# Reshaping a nanobody against a SnoaL-like protein

The target is a SnoaL-like domain-containing protein from Actinomycetes. The site spans helix, strand and loop, mixing aromatic and aliphatic side chains with several glutamates.

Target sequence: MTNISPLPPTNTGLVTAETVTSWIEKYLRAWETNDRDDIAALFTEDAEYHERPFDTEWIGREDIIQGWRGRWEWQQGGWTFESTISGIHDRTAVITGLGHYTELGDFDNVWTVTFDELGRCTRFEMVNTERP

Starting nanobody: ELQLVESGGGLVQAGGSLTVSCAASGFTLSKHAIGWSRQAPGKERELVAYIGRSGRTKYEDTVKGRFTISRDNAKNTLYLQMNSLKPEDTAMYYCARVTPGAFGMAYWGQGTQVTVSG

Folding the sequences together gives this model.
């Protein structure tokens, strides 16, 4: 399954569908590799990373890298992730997704990702909802 | 409403054993990954062990061989048997659902204190 759509949505902001798709691909690769440089390439130095309903709040790229790598250690039972760009406005994209985790369950995701002019994330917000 | 209630903590000497329990209500434990986290004073909360939907277990490296996670599906209760306890195991222990992203949904109780004197 691919996370990339060849049909770009109509955009009214500075960020294109191609930029968002490329960023998602890098996100998923960083998720696979858990490599510090791969993770760092996604975010600006002062980026924020928020998850709900959990209480995750990582402020700054170094905190994001450390939190990401710590959680990666516990996700090693197998996963797949599917996503679709739901909309882009200005420099913010809304992405809907579905995560399948062999041991953890299935989770609907809504990502709200804000980008700088270079296509790096300045603010990442995720809402996770466990499927029945 | 979903609740997780921890119990069984206490004061124990180094080298000793203790079992902590987590009673769940409002959901079926065996349908979810669930586990134990702990938080020592001044430290960040860390995941200690979990049991996945298939029954597969995973342990933090420093507790492997000393701690055993298990669940009793009839009682909808999770356990952590802790053997060969060390002072560094001193912490508040929390039962939590293990999810991608963040470990532990909102903790429904106050946790149970384990203090290891040495």
């Amino acid at each position: 399954m691919t996370n990339i759509s060849p049909l770009p949505p109509t955009n009214t902001g500075l960020v294109t569908a191609e930029t968002v798709t490329s960023w998602i691909e890098k996100y998923l690769r960083a998720w696979e590799t858990n490599d510090r440089d791969d993770i760092a390439a996604l975010f600006t130095e002062d980026a924020e990373y928020h998850e709900r309903p959990f209480d995750t709040e990582w402020i700054g790229r170094e905190d994001i890298i450390q939190g990401w790598r710590g959680r990666w250690e516990w996700q090693q039972g197998g996963w797949t992730f599917e996503s679709t760009i739901s909309g882009i406005h200005d420099r913010t994209a809304v992405i809907t997704g579905l995560g399948h985790y062999t041991e953890l369950g299935d989770f609907d995701n809504v990502w709200t990702v804000t980008f700088d002019e270079l296509g790096r994330c300045t603010r990442f917000e995720m809402v996770n909802t466990e499927r029945p | 409403e979903l609740q997780l209630v921890e119990s069984g903590g206490g004061l124990v000497q180094a080298g000793g054993s203790l079992t902590v329990s987590c009673a769940a209500s409002g959901f079926t434990l065996s349908k979810h990954a669930i586990g134990w986290s702990r938080q020592a004073p001044g430290k960040e909360r860390e995941l200690v062990a979990y049991i996945g939907r298939s029954g597969r277990t995973k342990y933090e490296d420093t507790v492997k061989g000393r701690f055993t996670i298990s669940r009793d599906n009839a009682k909808n209760t999770l356990y952590l048997q802790m053997n060969s306890l060390k002072p560094e195991d001193t912490a508040m222990y929390y039962c939590a659902r293990v999810t991608p992203g963040a470990f532990g949904m909102a903790y429904w109780g106050q946790g149970t204190q384990v203090t290891v004197s040495g």

Every structure and binding outcome here is predicted; none is measured. Numbering runs sequentially along each chain and follows no antibody scheme.

At the start, the binder's CDR2 lies against target Trp74, Glu103 and Leu104, while CDR3 covers target Phe54 and Phe107. Binder His32 and Arg97 both engage target Glu130. Each variant is built on the best design so far, the reference, and compared with it.

## 1. T99F and G104A

Against the target, the T99F/G104A form is predicted to perform better than the starting design. In CDR3, Phe99 meets target Phe54 and Phe107 as threonine did, while Ala104 has no stable contact. Binder Arg53 gains a salt bridge to target Asp106. An aromatic ring between aromatic neighbours is a plausible explanation, though neither substitution is tested alone. Both are carried forward.

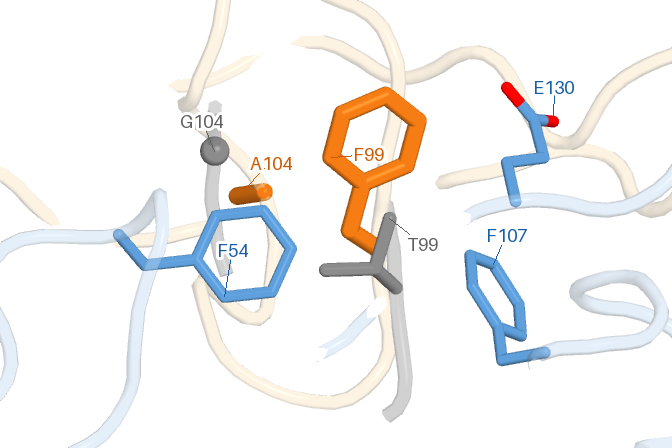
T99F and G104A, with old side chains in gray, new ones in orange, and target Phe54, Phe107 and Glu130 in blue. Only one of the repeated predictions is pictured each time, with dashes for its possible hydrogen bonds; the description keeps to bonds found in a majority of the models.

## 2. G55H and P100A

In the G55H/P100A variant, the predicted interaction is weakened. Binder position 55 only grazes target Glu103 either way. Ala100 keeps proline's contacts with target Tyr101, Leu104 and Phe107 but loses a backbone hydrogen bond to target Gln75, and the binder's Arg53 salt bridge disappears. Proline may help hold CDR3 in shape, although His55 could share the blame. Neither is kept.

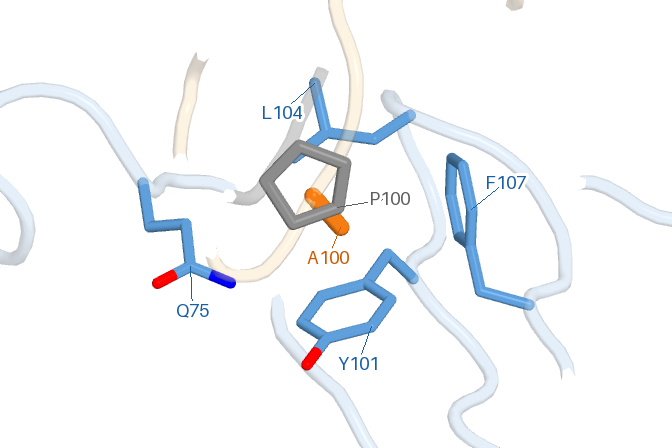
P100A beside target Gln75, Tyr101, Leu104 and Phe107.

## 3. A33E and K58Y

For A33E with K58Y, the computed verdict is a heavy loss. In the reference, binder Ala33 rests on target Leu104, while binder Lys58 lies against target Trp74 and hydrogen-bonds to the backbone of target Glu73. The variant cannot be placed reliably, so I can only suspect that a carboxylate beside leucine, or the missing lysine, is costly. Both are discarded.

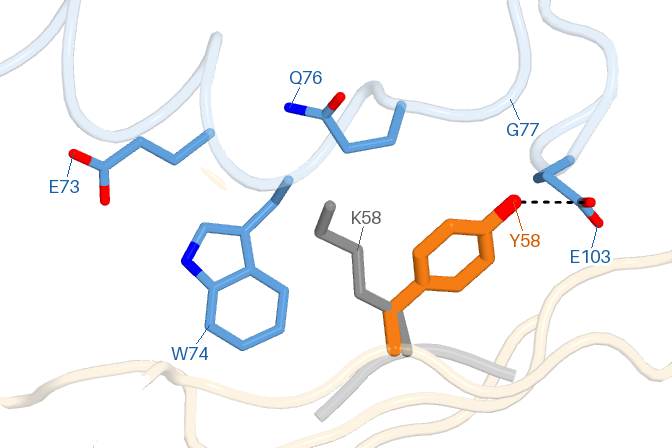
K58Y with target Glu73, Trp74 and Gln76.

## 4. S54H

Carrying S54H, the binder is expected to bind better than the reference. This CDR2 position gives up its side-chain hydrogen bond to target Glu103 but keeps the backbone one. The backbones of binder Gly55 and Arg56 now also bond to that glutamate, and Arg56 reaches the backbone of target Gln76. The benefit seems to come from how the whole turn settles. His54 joins the reference.

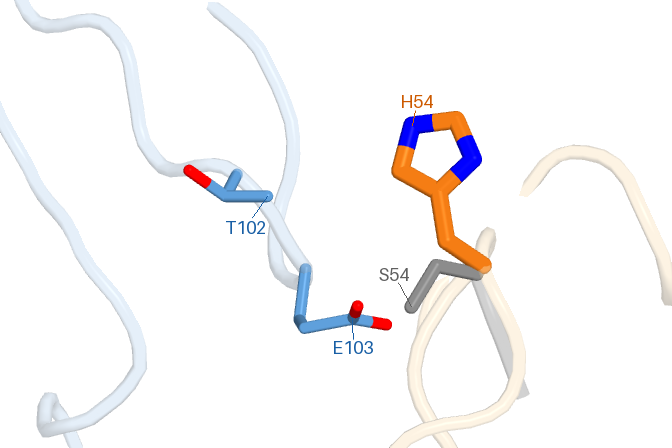
S54H beside target Thr102 and Glu103.

## 5. A33S and G52Y

Predicted binding with A33S and G52Y holds about level. Binder Gly52 hardly reaches target Glu103, whereas tyrosine lies against target Trp74, Glu103 and Leu104 and hydrogen-bonds to the tryptophan's backbone. However, the pose shifts, binder Tyr50 loses its own bond to that backbone, and binder Ser33 only skims target Leu104. Gains and losses apparently cancel, and the reference stands.

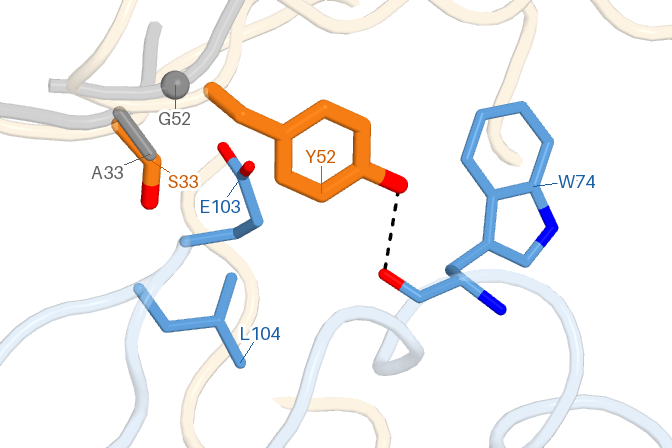
G52Y and A33S with target Trp74, Glu103 and Leu104.

## 6. F103W

The F103W form is predicted to perform on a par with the reference. Either ring at this CDR3 position rests on target Trp74. Binder Gly101 gains a backbone hydrogen bond to target Thr56, but the larger ring brings no clear advantage and is not adopted.

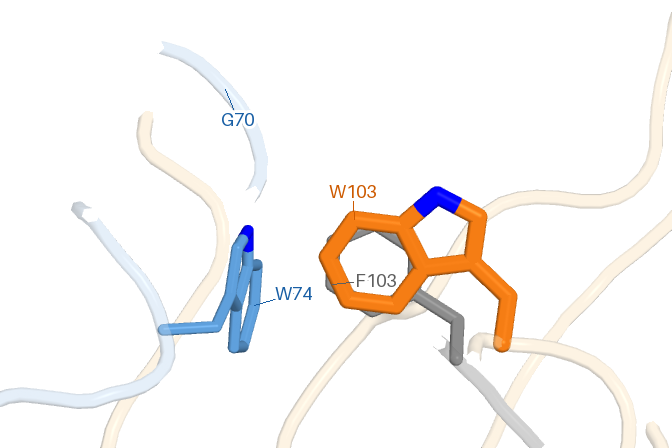
F103W near target Gly70 and Trp74.

## 7. A102L

In the A102L variant, the modelled interaction is preserved. Leucine in CDR3 touches target Phe54 just as alanine does, finding no new partner for its extra carbons. Binder Arg56 loses hydrogen bonds to target Gln76 and Glu103 without evident net cost. Alanine stays.

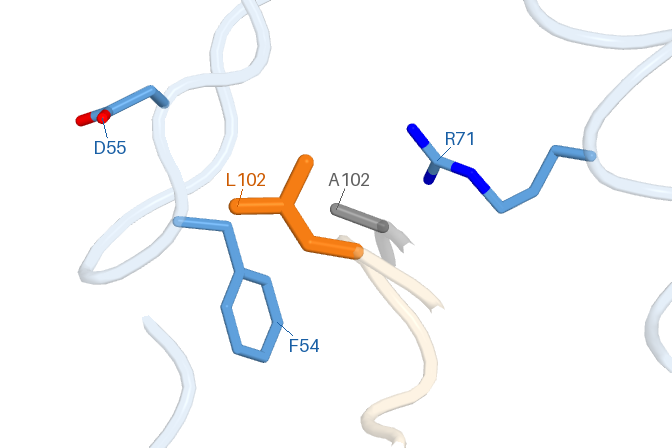
A102L with target Phe54, Asp55 and Arg71.

## 8. G52L and F99T

For G52L with F99T, the predicted result is a large loss. The pair adds branched bulk near target Glu103 and removes the ring that meets target Phe54 and Phe107. Either could hurt, but no trustworthy complex emerges to show how. Neither is retained.

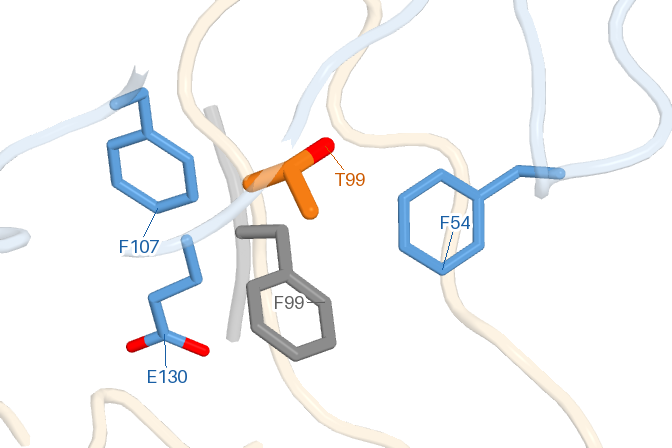
F99T with target Phe54, Phe107 and Glu130.

## 9. G52Y and A102V

Carrying G52Y and A102V, the binder is impaired in predicted binding. Its Tyr52 again takes over Tyr50's bond to target Trp74, and the pose shifts. Binder position 102 moves from target Phe54 to an aromatic cluster of target Tyr49, Trp58 and Trp68. That setting should suit valine, but binder Arg53 also loses its bond to the backbone of target Tyr101. The pair is dropped.

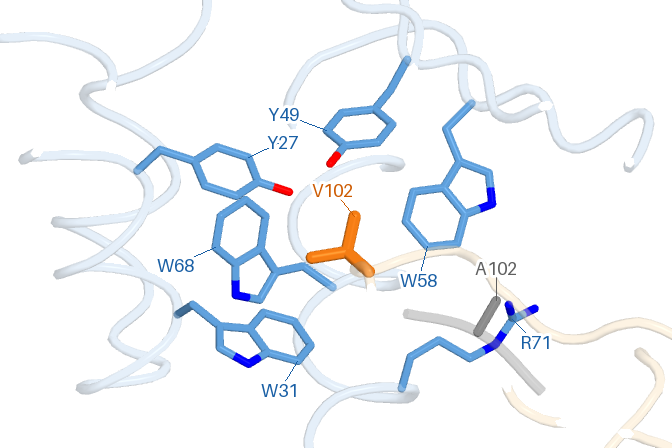
A102V, with the old binder laid onto the new pose, among target Tyr49, Trp58 and Trp68.

## 10. G52Y

Predicted binding with G52Y alone worsens sharply. The tyrosine still bonds to the backbone of target Trp74 and contacts target Glu103 and Leu104, but here it does not pack against the tryptophan. As the pose shifts, binder Tyr50 and Arg53 lose hydrogen bonds, and new contacts elsewhere evidently fail to compensate. The accompanying substitutions in variants 5 and 9 thus appear to soften a penalty. The reference keeps glycine.

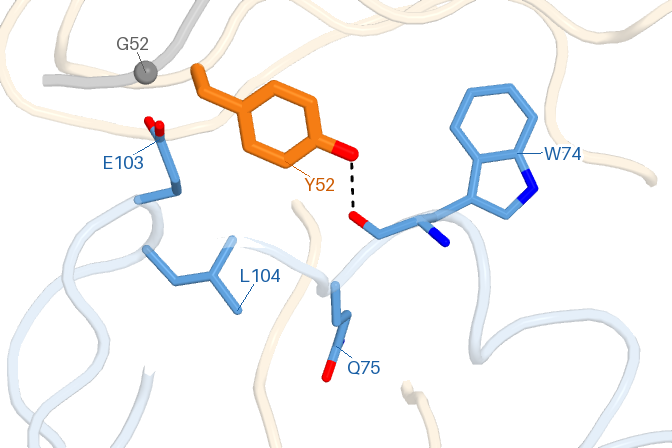
G52Y with target Trp74, Gln75, Glu103 and Leu104.

## 11. G52S and G101D

The G52S/G101D form is predicted to perform worse than the reference. Binder Ser52 hydrogen-bonds to target Glu103, while binder Arg53 loses its hold on that glutamate and on target Asp106. In CDR3, Asp101 trades glycine's backbone bond to target Arg71 for contact with target Met126, an unpromising partner for a charge. Both are set aside.

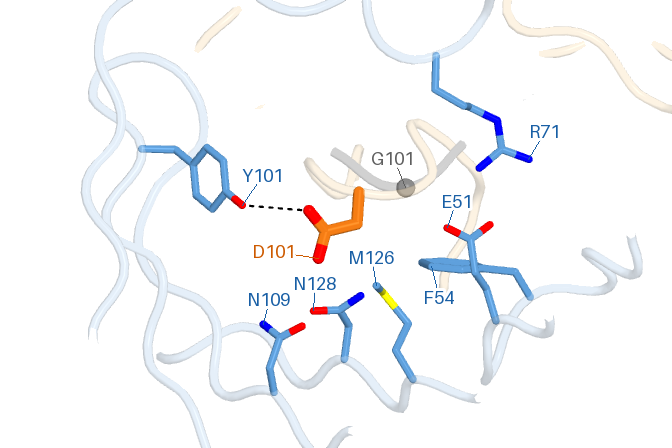
G101D with target Glu51, Arg71, Met126 and Asn128.

## 12. G52S

With G52S alone, the computed interaction is also weakened, so serine needs no help from Asp101 to do harm. It again bonds to target Glu103, and binder Arg53 suffers the same losses. My reading is that the hydroxyl competes with a more useful neighbour. It is not kept.

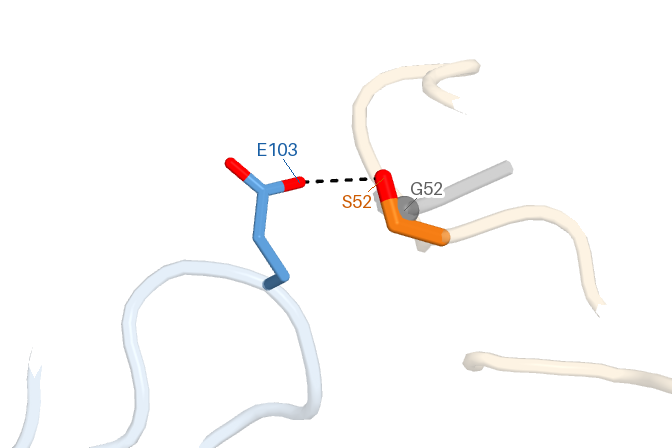
G52S beside target Glu103.

## 13. A33V and R56T

For A33V with R56T, the computed verdict is a loss. Binder Val33 keeps alanine's contact with target Leu104. Binder Thr56 hydrogen-bonds to target Glu103 but lacks arginine's reach to target Gln76 and Gly77, and binder Gly55 loses its backbone bond to the glutamate. A loosened CDR2 turn is plausible, though crowding by valine cannot be excluded. The reference is unchanged.

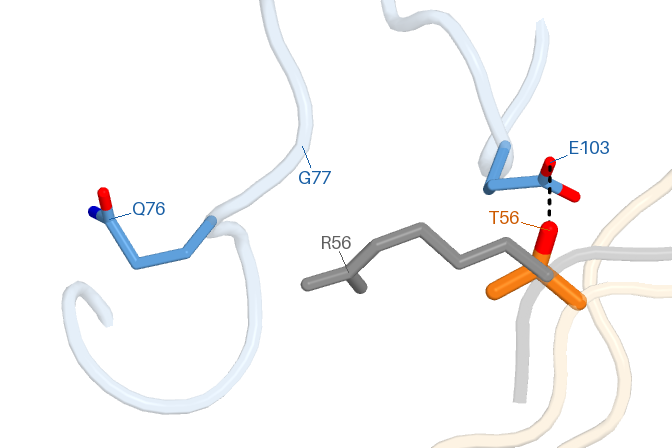
R56T with target Gln76, Gly77 and Glu103.

## 14. M105L

Carrying M105L, the binder is essentially unchanged in predicted binding. This CDR3 methionine only brushes target Asp55, and leucine makes no lasting contact, as befits a conservative swap at the rim. Methionine remains.

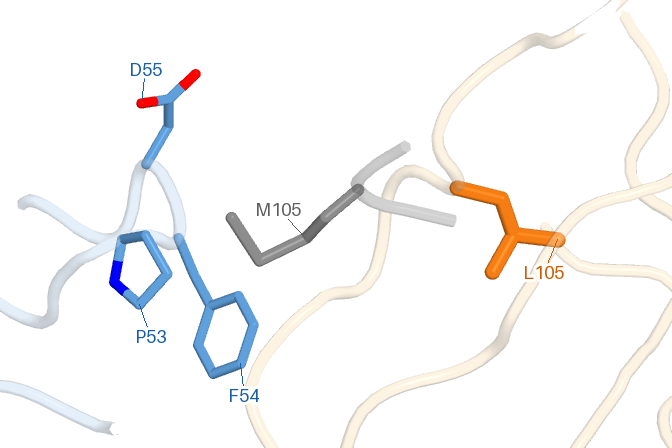
M105L near target Pro53, Phe54 and Asp55.

## 15. H32R and G52Y

Predicted binding with H32R and G52Y improves. In CDR1, the reference's His32 scarcely reaches target Glu130, whereas the longer, positively charged arginine forms a salt bridge. Binder Tyr52 bonds to the backbone of target Trp74 and packs against target Trp74, Glu103 and Leu104. The pose shifts, costing binder Tyr50 and Arg53 hydrogen bonds but bringing binder Val98 onto target Gln75.

Since G52Y alone fares far worse on the same reference, Arg32 makes the difference, perhaps by anchoring the shifted pose. Whether it helps without the tyrosine is untested. Both are carried forward.

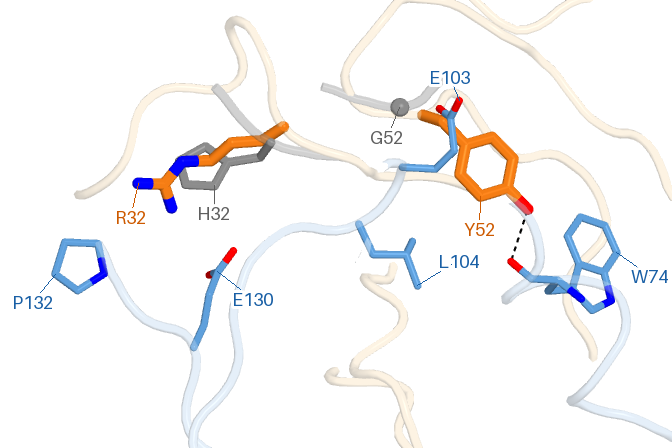
G52Y and H32R with target Trp74, Glu103, Leu104 and Glu130.

## 16. R97Y

The R97Y form is predicted to perform far worse than the new reference. In CDR3, a salt bridge to target Glu130 becomes a hydrogen bond from a neutral side chain, and binder Phe103 loses contact with target Glu51 and Thr56. Positive charge seems important here even with binder Arg32 present. Arginine stays.

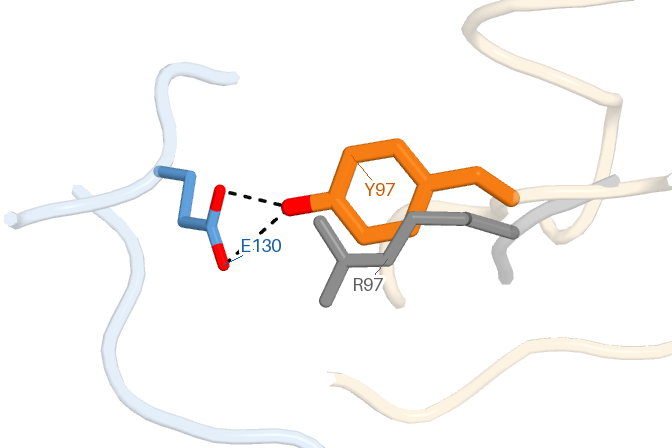
R97Y beside target Glu130.

## 17. R53H and A102H

In the R53H/A102H variant, the predicted interaction is greatly weakened. Binder His53 keeps arginine's contacts, although neighbouring His54 loses its bond to target Thr102. Binder His102 occupies the aromatic cluster where alanine now sits, adding hydrogen bonds to target Tyr49 and Glu51, while binder Phe103 loses its bond to that glutamate. The contacts do not readily explain so large a drop. Burying a bulky polar ring may be costly, but neither substitution is isolated, and neither is kept.

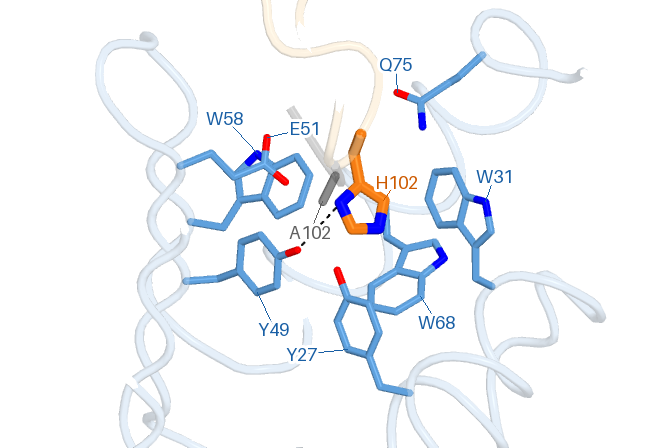
A102H among target Trp31, Tyr49, Glu51, Trp58 and Trp68.

## What this target wants

The best design is variant 15, which carries H32R, G52Y, S54H, T99F and G104A. It is predicted to bind far better than the start, with moderate confidence in the modelled interface.

Final nanobody: ELQLVESGGGLVQAGGSLTVSCAASGFTLSKRAIGWSRQAPGKERELVAYIYRHGRTKYEDTVKGRFTISRDNAKNTLYLQMNSLKPEDTAMYYCARVFPGAFAMAYWGQGTQVTVSG

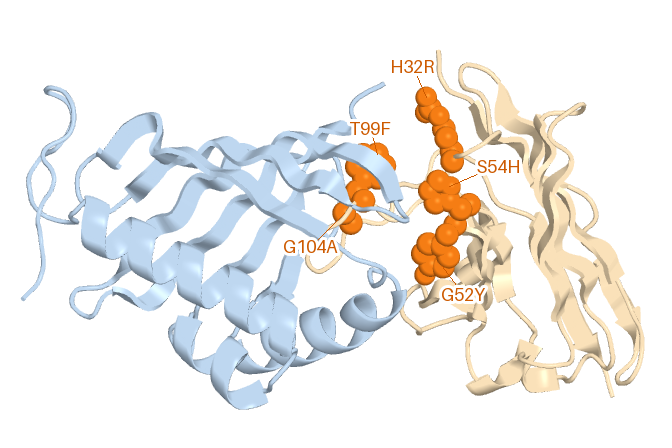
The whole final complex, with the target in pale blue, the binder in pale orange and side chains that differ from the start as orange spheres.

The predictions favor arginines at binder positions 32 and 97, both paired with target Glu130. In CDR3 they favor Phe99 and Pro100 against the hydrophobic surface of target Phe54, Tyr101, Leu104 and Phe107, with alanine sufficient at binder position 102. In CDR2 they favor His54 and retaining the long side chains of Arg53, Arg56 and Lys58. Binder Tyr52 can span target Trp74 and Leu104, but it is part of a predicted gain only alongside Arg32.

The models argue against tyrosine or serine alone at binder position 52, and against trading Arg97 for tyrosine. Paired substitutions suggest, less firmly, avoiding acids at binder positions 33 and 101 and histidine at 102. Hydrophobic swaps at binder positions 103 and 105 make little difference in the earlier pose. Throughout, a new contact has to be weighed against what its neighbours give up.